# Tuning a nanobody against YhjQ

The target is the putative cysteine-rich protein YhjQ: MVANNKSRECIEACNDCVEACEACITACLRENDVKMMAKCIQLCRDCADICSLCARFEARESQFAKKLCALCADICDACAAECGKHKAEQCKKCAEECRKCAEECRKMAA

The starting nanobody, numbered sequentially along its chain: QVQLVESGGGSVQAGGSLRLSCAASGYTHRILLIAWFRQAPGKGDERVAVIIPRTGFANYADSVKGRFTISQDNAKNTVYLQMNSLKPEDTALYYCASVGFDDGRQLEINWGQGTQVTVSS

In silico complex, binder last:
Amino acid sequence: MVANNKSRECIEACNDCVEACEACITACLRENDVKMMAKCIQLCRDCADICSLCARFEARESQFAKKLCALCADICDACAAECGKHKAEQCKKCAEECRKCAEECRKMAA
Amino acid sequence: QVQLVESGGGSVQAGGSLRLSCAASGYTHRILLIAWFRQAPGKGDERVAVIIPRTGFANYADSVKGRFTISQDNAKNTVYLQMNSLKPEDTALYYCASVGFDDGRQLEINWGQGTQVTVSS
């Protein structure tokens, strides 16, 4: 089977987002005021989990992949919005990767 | 396992309002998001609205922004979709979905069976 270019790009964006979210969690835990980072940590964990599931559904061509991609885009938006409130470099990088992932997931969901 | 039961559907004239409910039961404390989808005859499914219970973040399809509002009552494990200024184009089967962890390990999607909304001209 020849993989769909949209699906391949979405899978790559989801995996990049997982990596950025996990790195962001670690960076947030090293901040002096970790309590201020709690929402960011929680959203990054959720976003990484859902993006991982989305990539797996896309790779196996699940009949639910499009619906899950739509939901993945939503949580990526939430994560990007929360991470964008913080000045830390890894939060900025995470917000950028989440926005890119949301865009790719919406293309797949359409 | 999470079970989702929708209610509140029915027939209404254009311009009217309805409030849908999505009641969650079972293993609900690990739900990450709840969403409403709709399926009109002969069309694909559309994600209408989503809420992330932990943060209250909500998002909507462009076609319903400003008319629909998603909300939650965590004490009742229920998510609502308030639908105002309804149009005939909103006629569809509305169903909810959740993404969350099952009894502790695997992330899964659960689907409701849906409630019909019919909007007459």

All structures and binding outcomes here are computed, and none has been checked by experiment.

## Leucine 33 to glutamate, phenylalanine 57 to valine

Once these replacements are made, the predicted interaction is badly undermined. In the starting binder, Leu33 in CDR1 rests against the target's Ile50 and Leu71, and Phe57 in CDR2 covers its Ala78. The variant has no reliable pose, so its contacts are unknown, but a charge on that hydrophobic patch is a plausible cost.

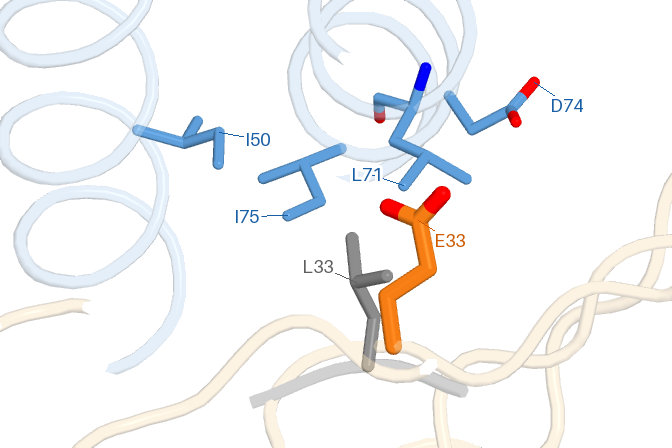
Leucine 33 to glutamate near target Ile50 and Leu71, with the old side chain gray, the new one orange and target residues blue. Only one of the repeated predictions is pictured each time, with dashes for its possible hydrogen bonds; the description keeps to bonds found in a majority of the models.

## Leucine 32 to lysine, arginine 54 to histidine, phenylalanine 57 to arginine, leucine 107 to proline

As long as this set is included, the binder is expected to fall far short of the starting design. No convincing complex emerges. Among the side chains lost are Leu32, which lay against the target's Asp46 and Ile50, and Leu107 in CDR3, which met its Asp49 and Leu53. Proline may also distort that loop.

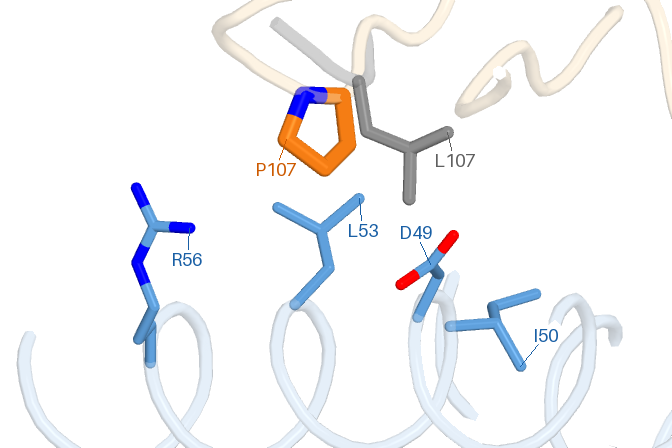
Leucine 107 to proline, with target Asp49, Ile50 and Leu53.

## Phenylalanine 57 to tyrosine, phenylalanine 101 to arginine

The binder trades two phenylalanines for Tyr57 and Arg101, and predicted binding improves. In CDR3, Phe101 merely leaned on the target's Asp49, whereas Arg101 forms salt bridges with both Asp46 and Asp49, despite the target's positive Arg45 nearby. Tyr57 hydrogen-bonds to the target's Asp77. Both give acidic residues a polar partner, so either could explain the gain. This becomes the best design so far.

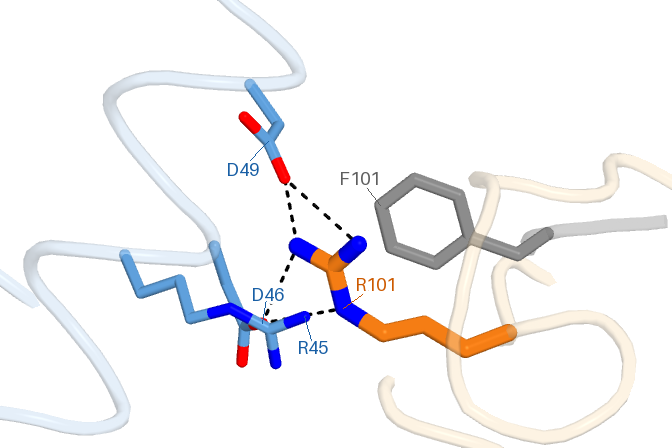
Phenylalanine 101 to arginine, with target Arg45, Asp46 and Asp49.

## Isoleucine 52 to tyrosine, arginine 54 to alanine, asparagine 59 to methionine, glycine 104 to asparagine

When these are introduced, the modelled complex is much weaker, with no dependable pose. The three CDR2 residues only grazed the target, while the backbone of Gly104 hydrogen-bonded to its Arg45. Tyr52 might crowd the interface, or the loop might need glycine's flexibility.

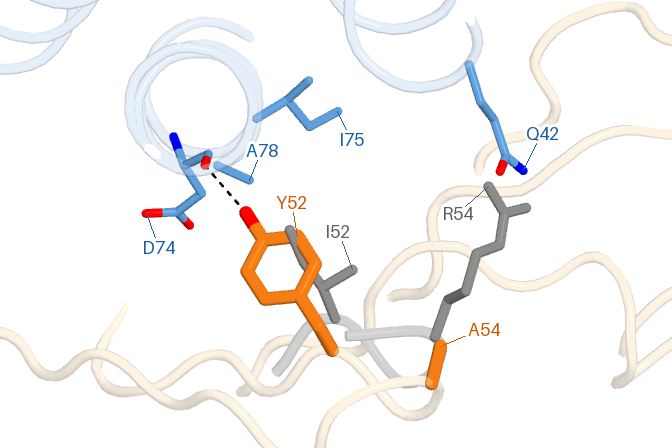
Isoleucine 52 to tyrosine and arginine 54 to alanine, with target Gln42, Asp74 and Ala78.

## Valine 50 to leucine, threonine 55 to asparagine, tyrosine 57 to isoleucine, arginine 101 to methionine

For the binder carrying these, predicted association is strongly disfavored relative to the best design so far, and the pose is uncertain. Met101 cannot form salt bridges, Ile57 has no hydroxyl for the target's Asp77, and Leu50 adds bulk where valine met the target's Asp74. Their separate effects are unknown.

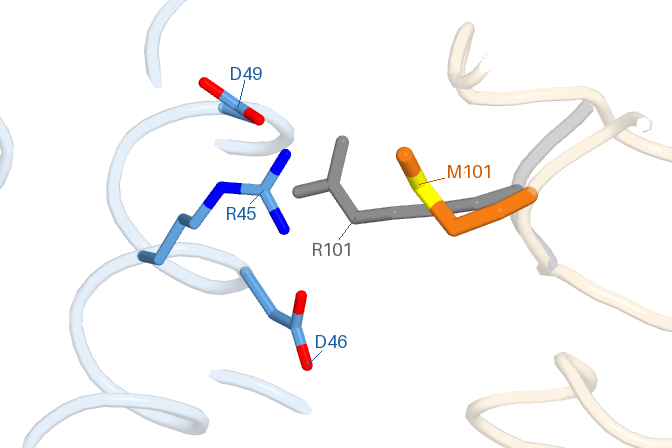
Arginine 101 to methionine, overlaid on the earlier pose beside target Arg45, Asp46 and Asp49.

## Alanine 35 to methionine, valine 50 to arginine, arginine 101 to threonine, glycine 104 to lysine

For this binder, the four replacements greatly hinder predicted binding and leave its placement unresolved. Thr101 gives up the salt bridges, and Lys104 could bring a positive charge near the target's Arg45. Met35 and Arg50 may be too large for their spots beside the target's Leu71 and Asp74.

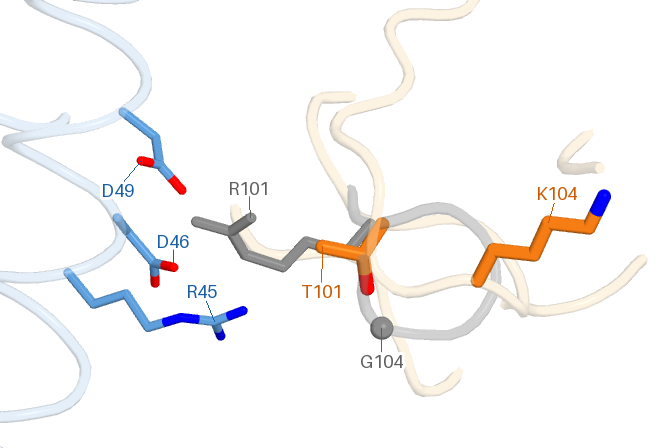
Arginine 101 to threonine and glycine 104 to lysine, overlaid on the earlier pose near target Arg45, Asp46 and Asp49.

## Leucine 32 to glutamate, threonine 55 to proline, valine 99 to proline, leucine 107 to glutamate

With these in place, the computed interaction is severely weakened, and no clear pose remains. Leu32 and Leu107 touched the target's Asp46 and Asp49 respectively, so glutamates there would probably be repelled. The prolines may strain their loops, and one replaces the valine that met the target's Leu71.

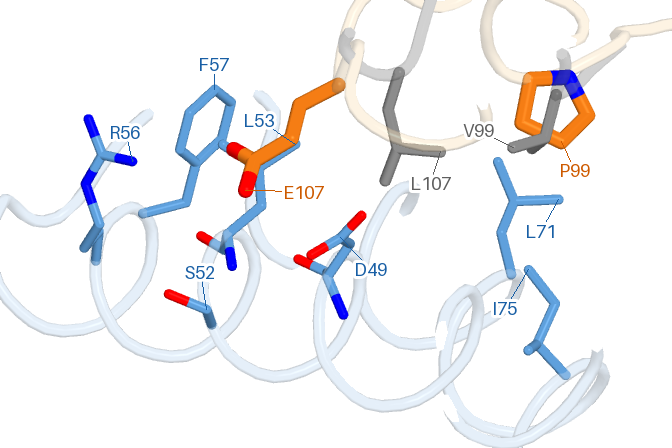
Valine 99 to proline and leucine 107 to glutamate, overlaid on the earlier pose with target Asp49, Leu53 and Leu71.

## Tyrosine 57 to arginine, asparagine 59 to valine

With this pair included, the binder is predicted to trail the best design so far by a wide margin. Arg57 loses tyrosine's hydrogen bond to the target's Asp77 and lies against its Ala78 without forming a salt bridge. Val59 puts a nonpolar group against the target's Asp74. The binder's framework residues Phe37 and Arg47 also leave the target's Ala70. Poorly paired charges may explain the drop.

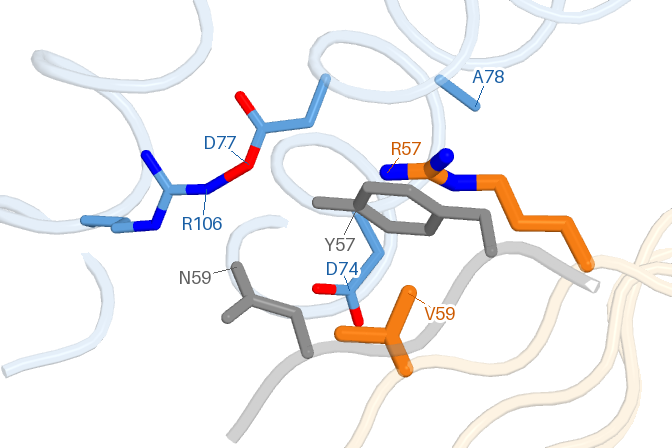
Tyrosine 57 to arginine and asparagine 59 to valine, with target Asp74, Asp77 and Ala78.

## Leucine 33 to arginine, tyrosine 57 to asparagine

The binder takes on Arg33 and Asn57, and a large loss of predicted binding follows, with no trustworthy pose. Leu33 sat against the target's Ile75, a nonpolar surface that probably suits arginine no better than glutamate. Asn57 may also be too short to reach the target's Asp77.

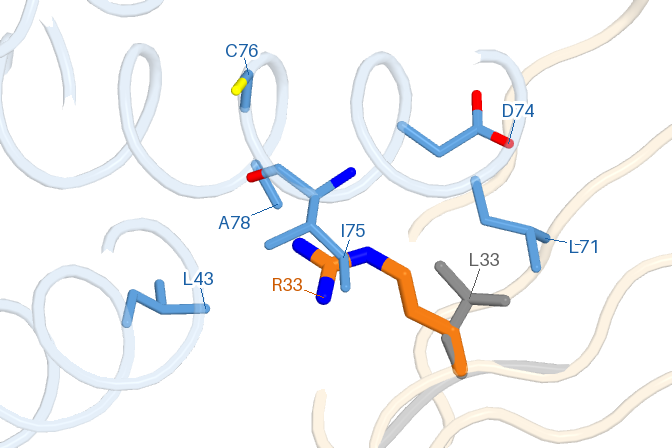
Leucine 33 to arginine, overlaid on the earlier pose among target Leu71, Asp74 and Ile75.

## Arginine 101 to lysine, leucine 107 to glutamine

When both are introduced, the predicted complex is far weaker. Lys101 keeps the charge but only brushes the target's Asp49, losing both salt bridges. Gln107 gives up leucine's contact with the target's Ile50, instead meeting its Leu53 and hydrogen-bonding to its Asp49 backbone, and the pose shifts. Arginine's broad, branched tip may span the two aspartates in a way lysine cannot.

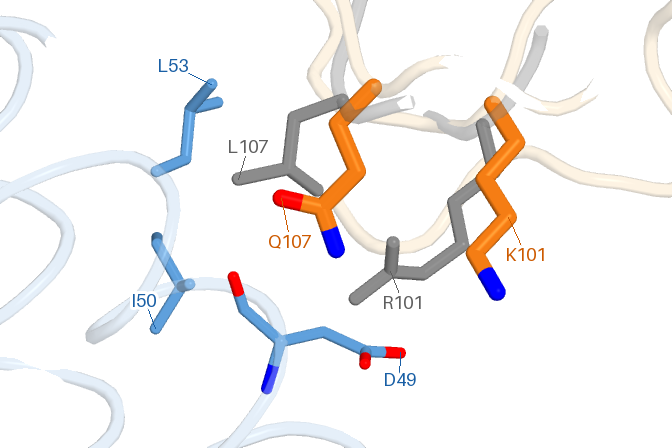
Leucine 107 to glutamine and arginine 101 to lysine near target Asp49, Ile50 and Leu53, with the old binder overlaid on the new pose.

## Arginine 54 to isoleucine, tyrosine 57 to isoleucine

For the binder carrying both isoleucines, association is predicted to be more favorable. Arg54 hardly reached the target's Gln42, while Ile54 nestles against its Lys39, Gln42 and Leu43, where a leucine and the carbon stems of polar side chains can suit a hydrophobic partner. Ile57 only grazes the target's Ala78, so the Asp77 hydrogen bond appears dispensable. Elsewhere, the binder's Arg30 gains a salt bridge to the target's Asp46. This is now the best design so far.

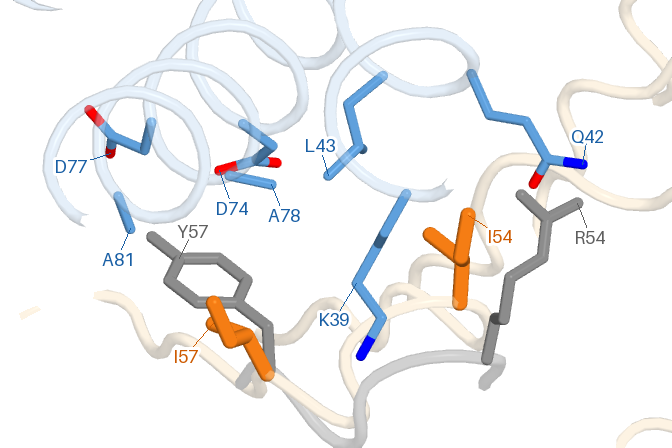
Arginine 54 to isoleucine and tyrosine 57 to isoleucine, with target Lys39, Gln42, Leu43 and Ala78.

## Isoleucine 34 to methionine, isoleucine 57 to tyrosine

For this binder, the pair is roughly neutral in predicted binding and is not kept. Position 34 has no steady target contact either way, and the restored Tyr57 lies on the target's Ala78. That hints that position 54 mattered more in the previous gain.

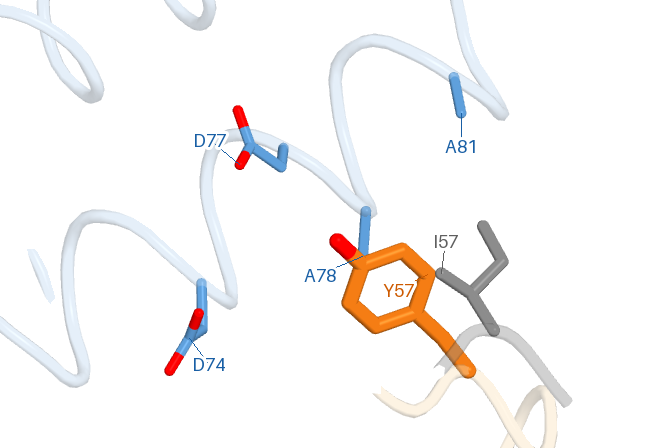
Isoleucine 57 to tyrosine, with target Asp77 and Ala78.

## Leucine 33 to tyrosine, valine 50 to threonine

Once these are made, the modelled interaction deteriorates sharply and the pose becomes unreliable. Leu33 fitted against the target's Leu71 and Ile75, where tyrosine may be too bulky. Thr50 keeps valine's shape but adds polarity by the target's Asp74, and could also contribute.

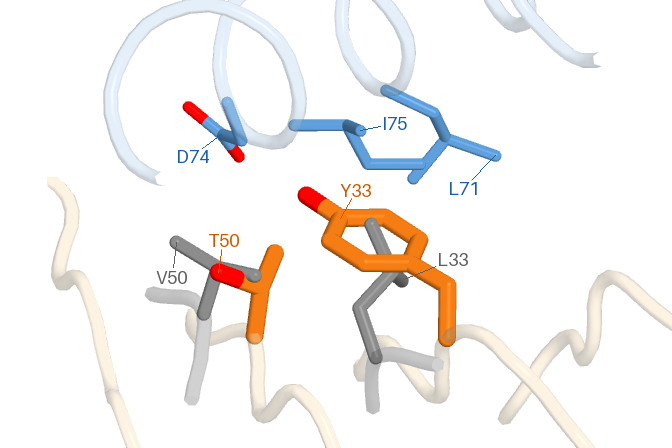
Leucine 33 to tyrosine and valine 50 to threonine, with target Leu71, Asp74 and Ile75.

## Isoleucine 54 to leucine, isoleucine 109 to valine

With these included, the binder is expected to track the best design so far closely. Leu54 meets the same target residues as isoleucine, and position 109 still only skims the target's Leu53 and Leu68, now also Leu71. Both sites seem to tolerate a similar aliphatic side chain. The variant is set aside.

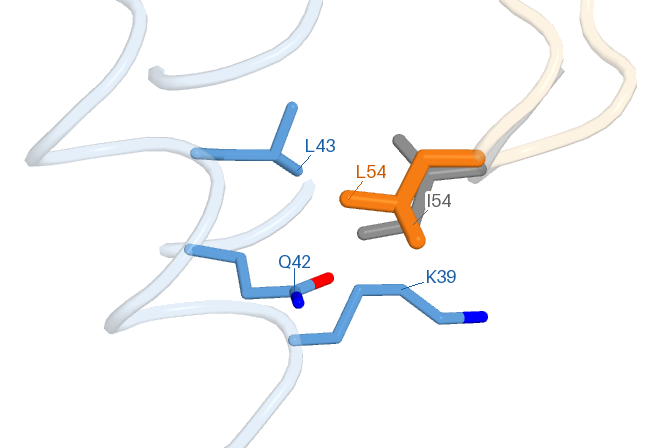
Isoleucine 54 to leucine, with target Lys39, Gln42 and Leu43.

## Threonine 28 to alanine, leucine 32 to valine, isoleucine 54 to leucine, aspartate 103 to serine

The binder receives all four, and predicted binding is enhanced. The replaced residues' contacts do not explain why: Val32 still meets the target's Asp46 and Ile75, Leu54 keeps its partners, and positions 28 and 103 have no steady contact. The binder may seat more snugly, since its Val99 and Trp111 now reach the target's Leu71 and its Arg47 presses against the target's Asp74. All four carry forward.

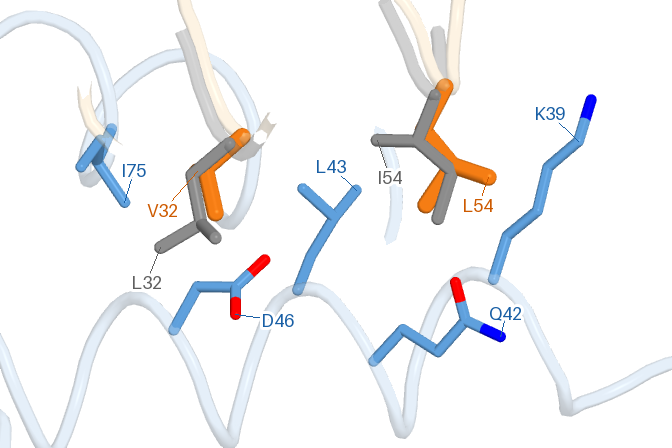
Isoleucine 54 to leucine and leucine 32 to valine, with target Lys39, Gln42, Leu43, Asp46 and Ile75.

## Arginine 101 to asparagine, isoleucine 109 to tryptophan

When this pair is introduced, the computed complex is much weaker and lacks a credible pose. Asn101 is short and neutral, so the salt bridges go. Tryptophan might fill the space where Ile109 skimmed the target's Ile50, Leu53, Leu68 and Leu71, but could easily overfill it.

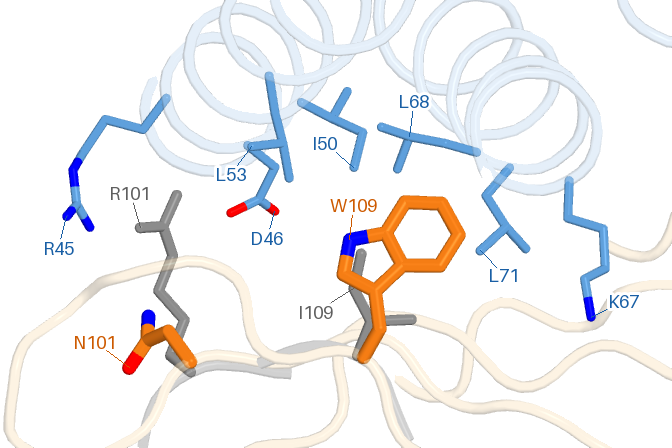
Arginine 101 to asparagine and isoleucine 109 to tryptophan, overlaid on the earlier pose with target Asp46, Leu53 and Leu68.

## Arginine 30 to serine, isoleucine 34 to methionine, arginine 101 to tyrosine, serine 103 to arginine

For the binder carrying these, predicted association is heavily disfavored. Ser30 loses the salt bridge to the target's Asp46. Tyr101 hydrogen-bonds to the target's Asp46 and Asp49, but neutral partners probably serve these acids less well than arginines. Met34 and Arg103 make no steady contact.

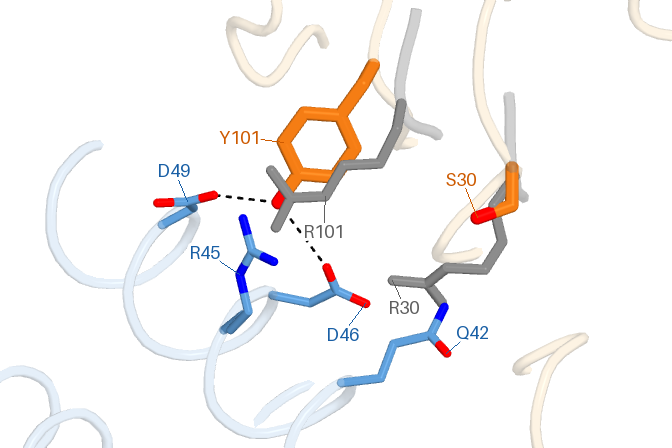
Arginine 101 to tyrosine and arginine 30 to serine, with target Asp46 and Asp49.

## What YhjQ wants from a binder

The best design overall carries Ala28, Val32, Leu54, Ile57, Arg101 and Ser103, and is predicted to bind far better than the start: QVQLVESGGGSVQAGGSLRLSCAASGYAHRIVLIAWFRQAPGKGDERVAVIIPLTGIANYADSVKGRFTISQDNAKNTVYLQMNSLKPEDTALYYCASVGRDSGRQLEINWGQGTQVTVSS

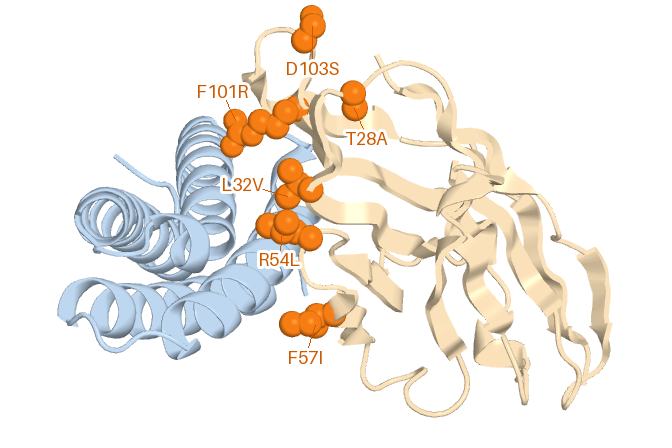
The final complex, with the target pale blue, the binder pale orange and the changed side chains as orange spheres.

The predictions favor arginines at binder positions 30 and 101, facing the target's acidic Asp46 and Asp49, and keep framework Arg47 paired with its Asp74. They favor aliphatic side chains around the target's Ile50, Leu71 and Ile75, supplied by Val32, Leu33, Val99 and Leu107, with framework Phe37 and Trp111 also covering Leu71. Leucine or isoleucine at binder position 54 suits the target's Lys39, Gln42 and Leu43, while position 57 accepts isoleucine or tyrosine.

The models argue against charge or bulk at binder position 33, charged or polar residues at 32 and 107, loop prolines, and replacing Val50, Gly104 or Arg101, even with lysine in the last case. Because every variant combines replacements, these preferences are inferred from patterns rather than isolated effects.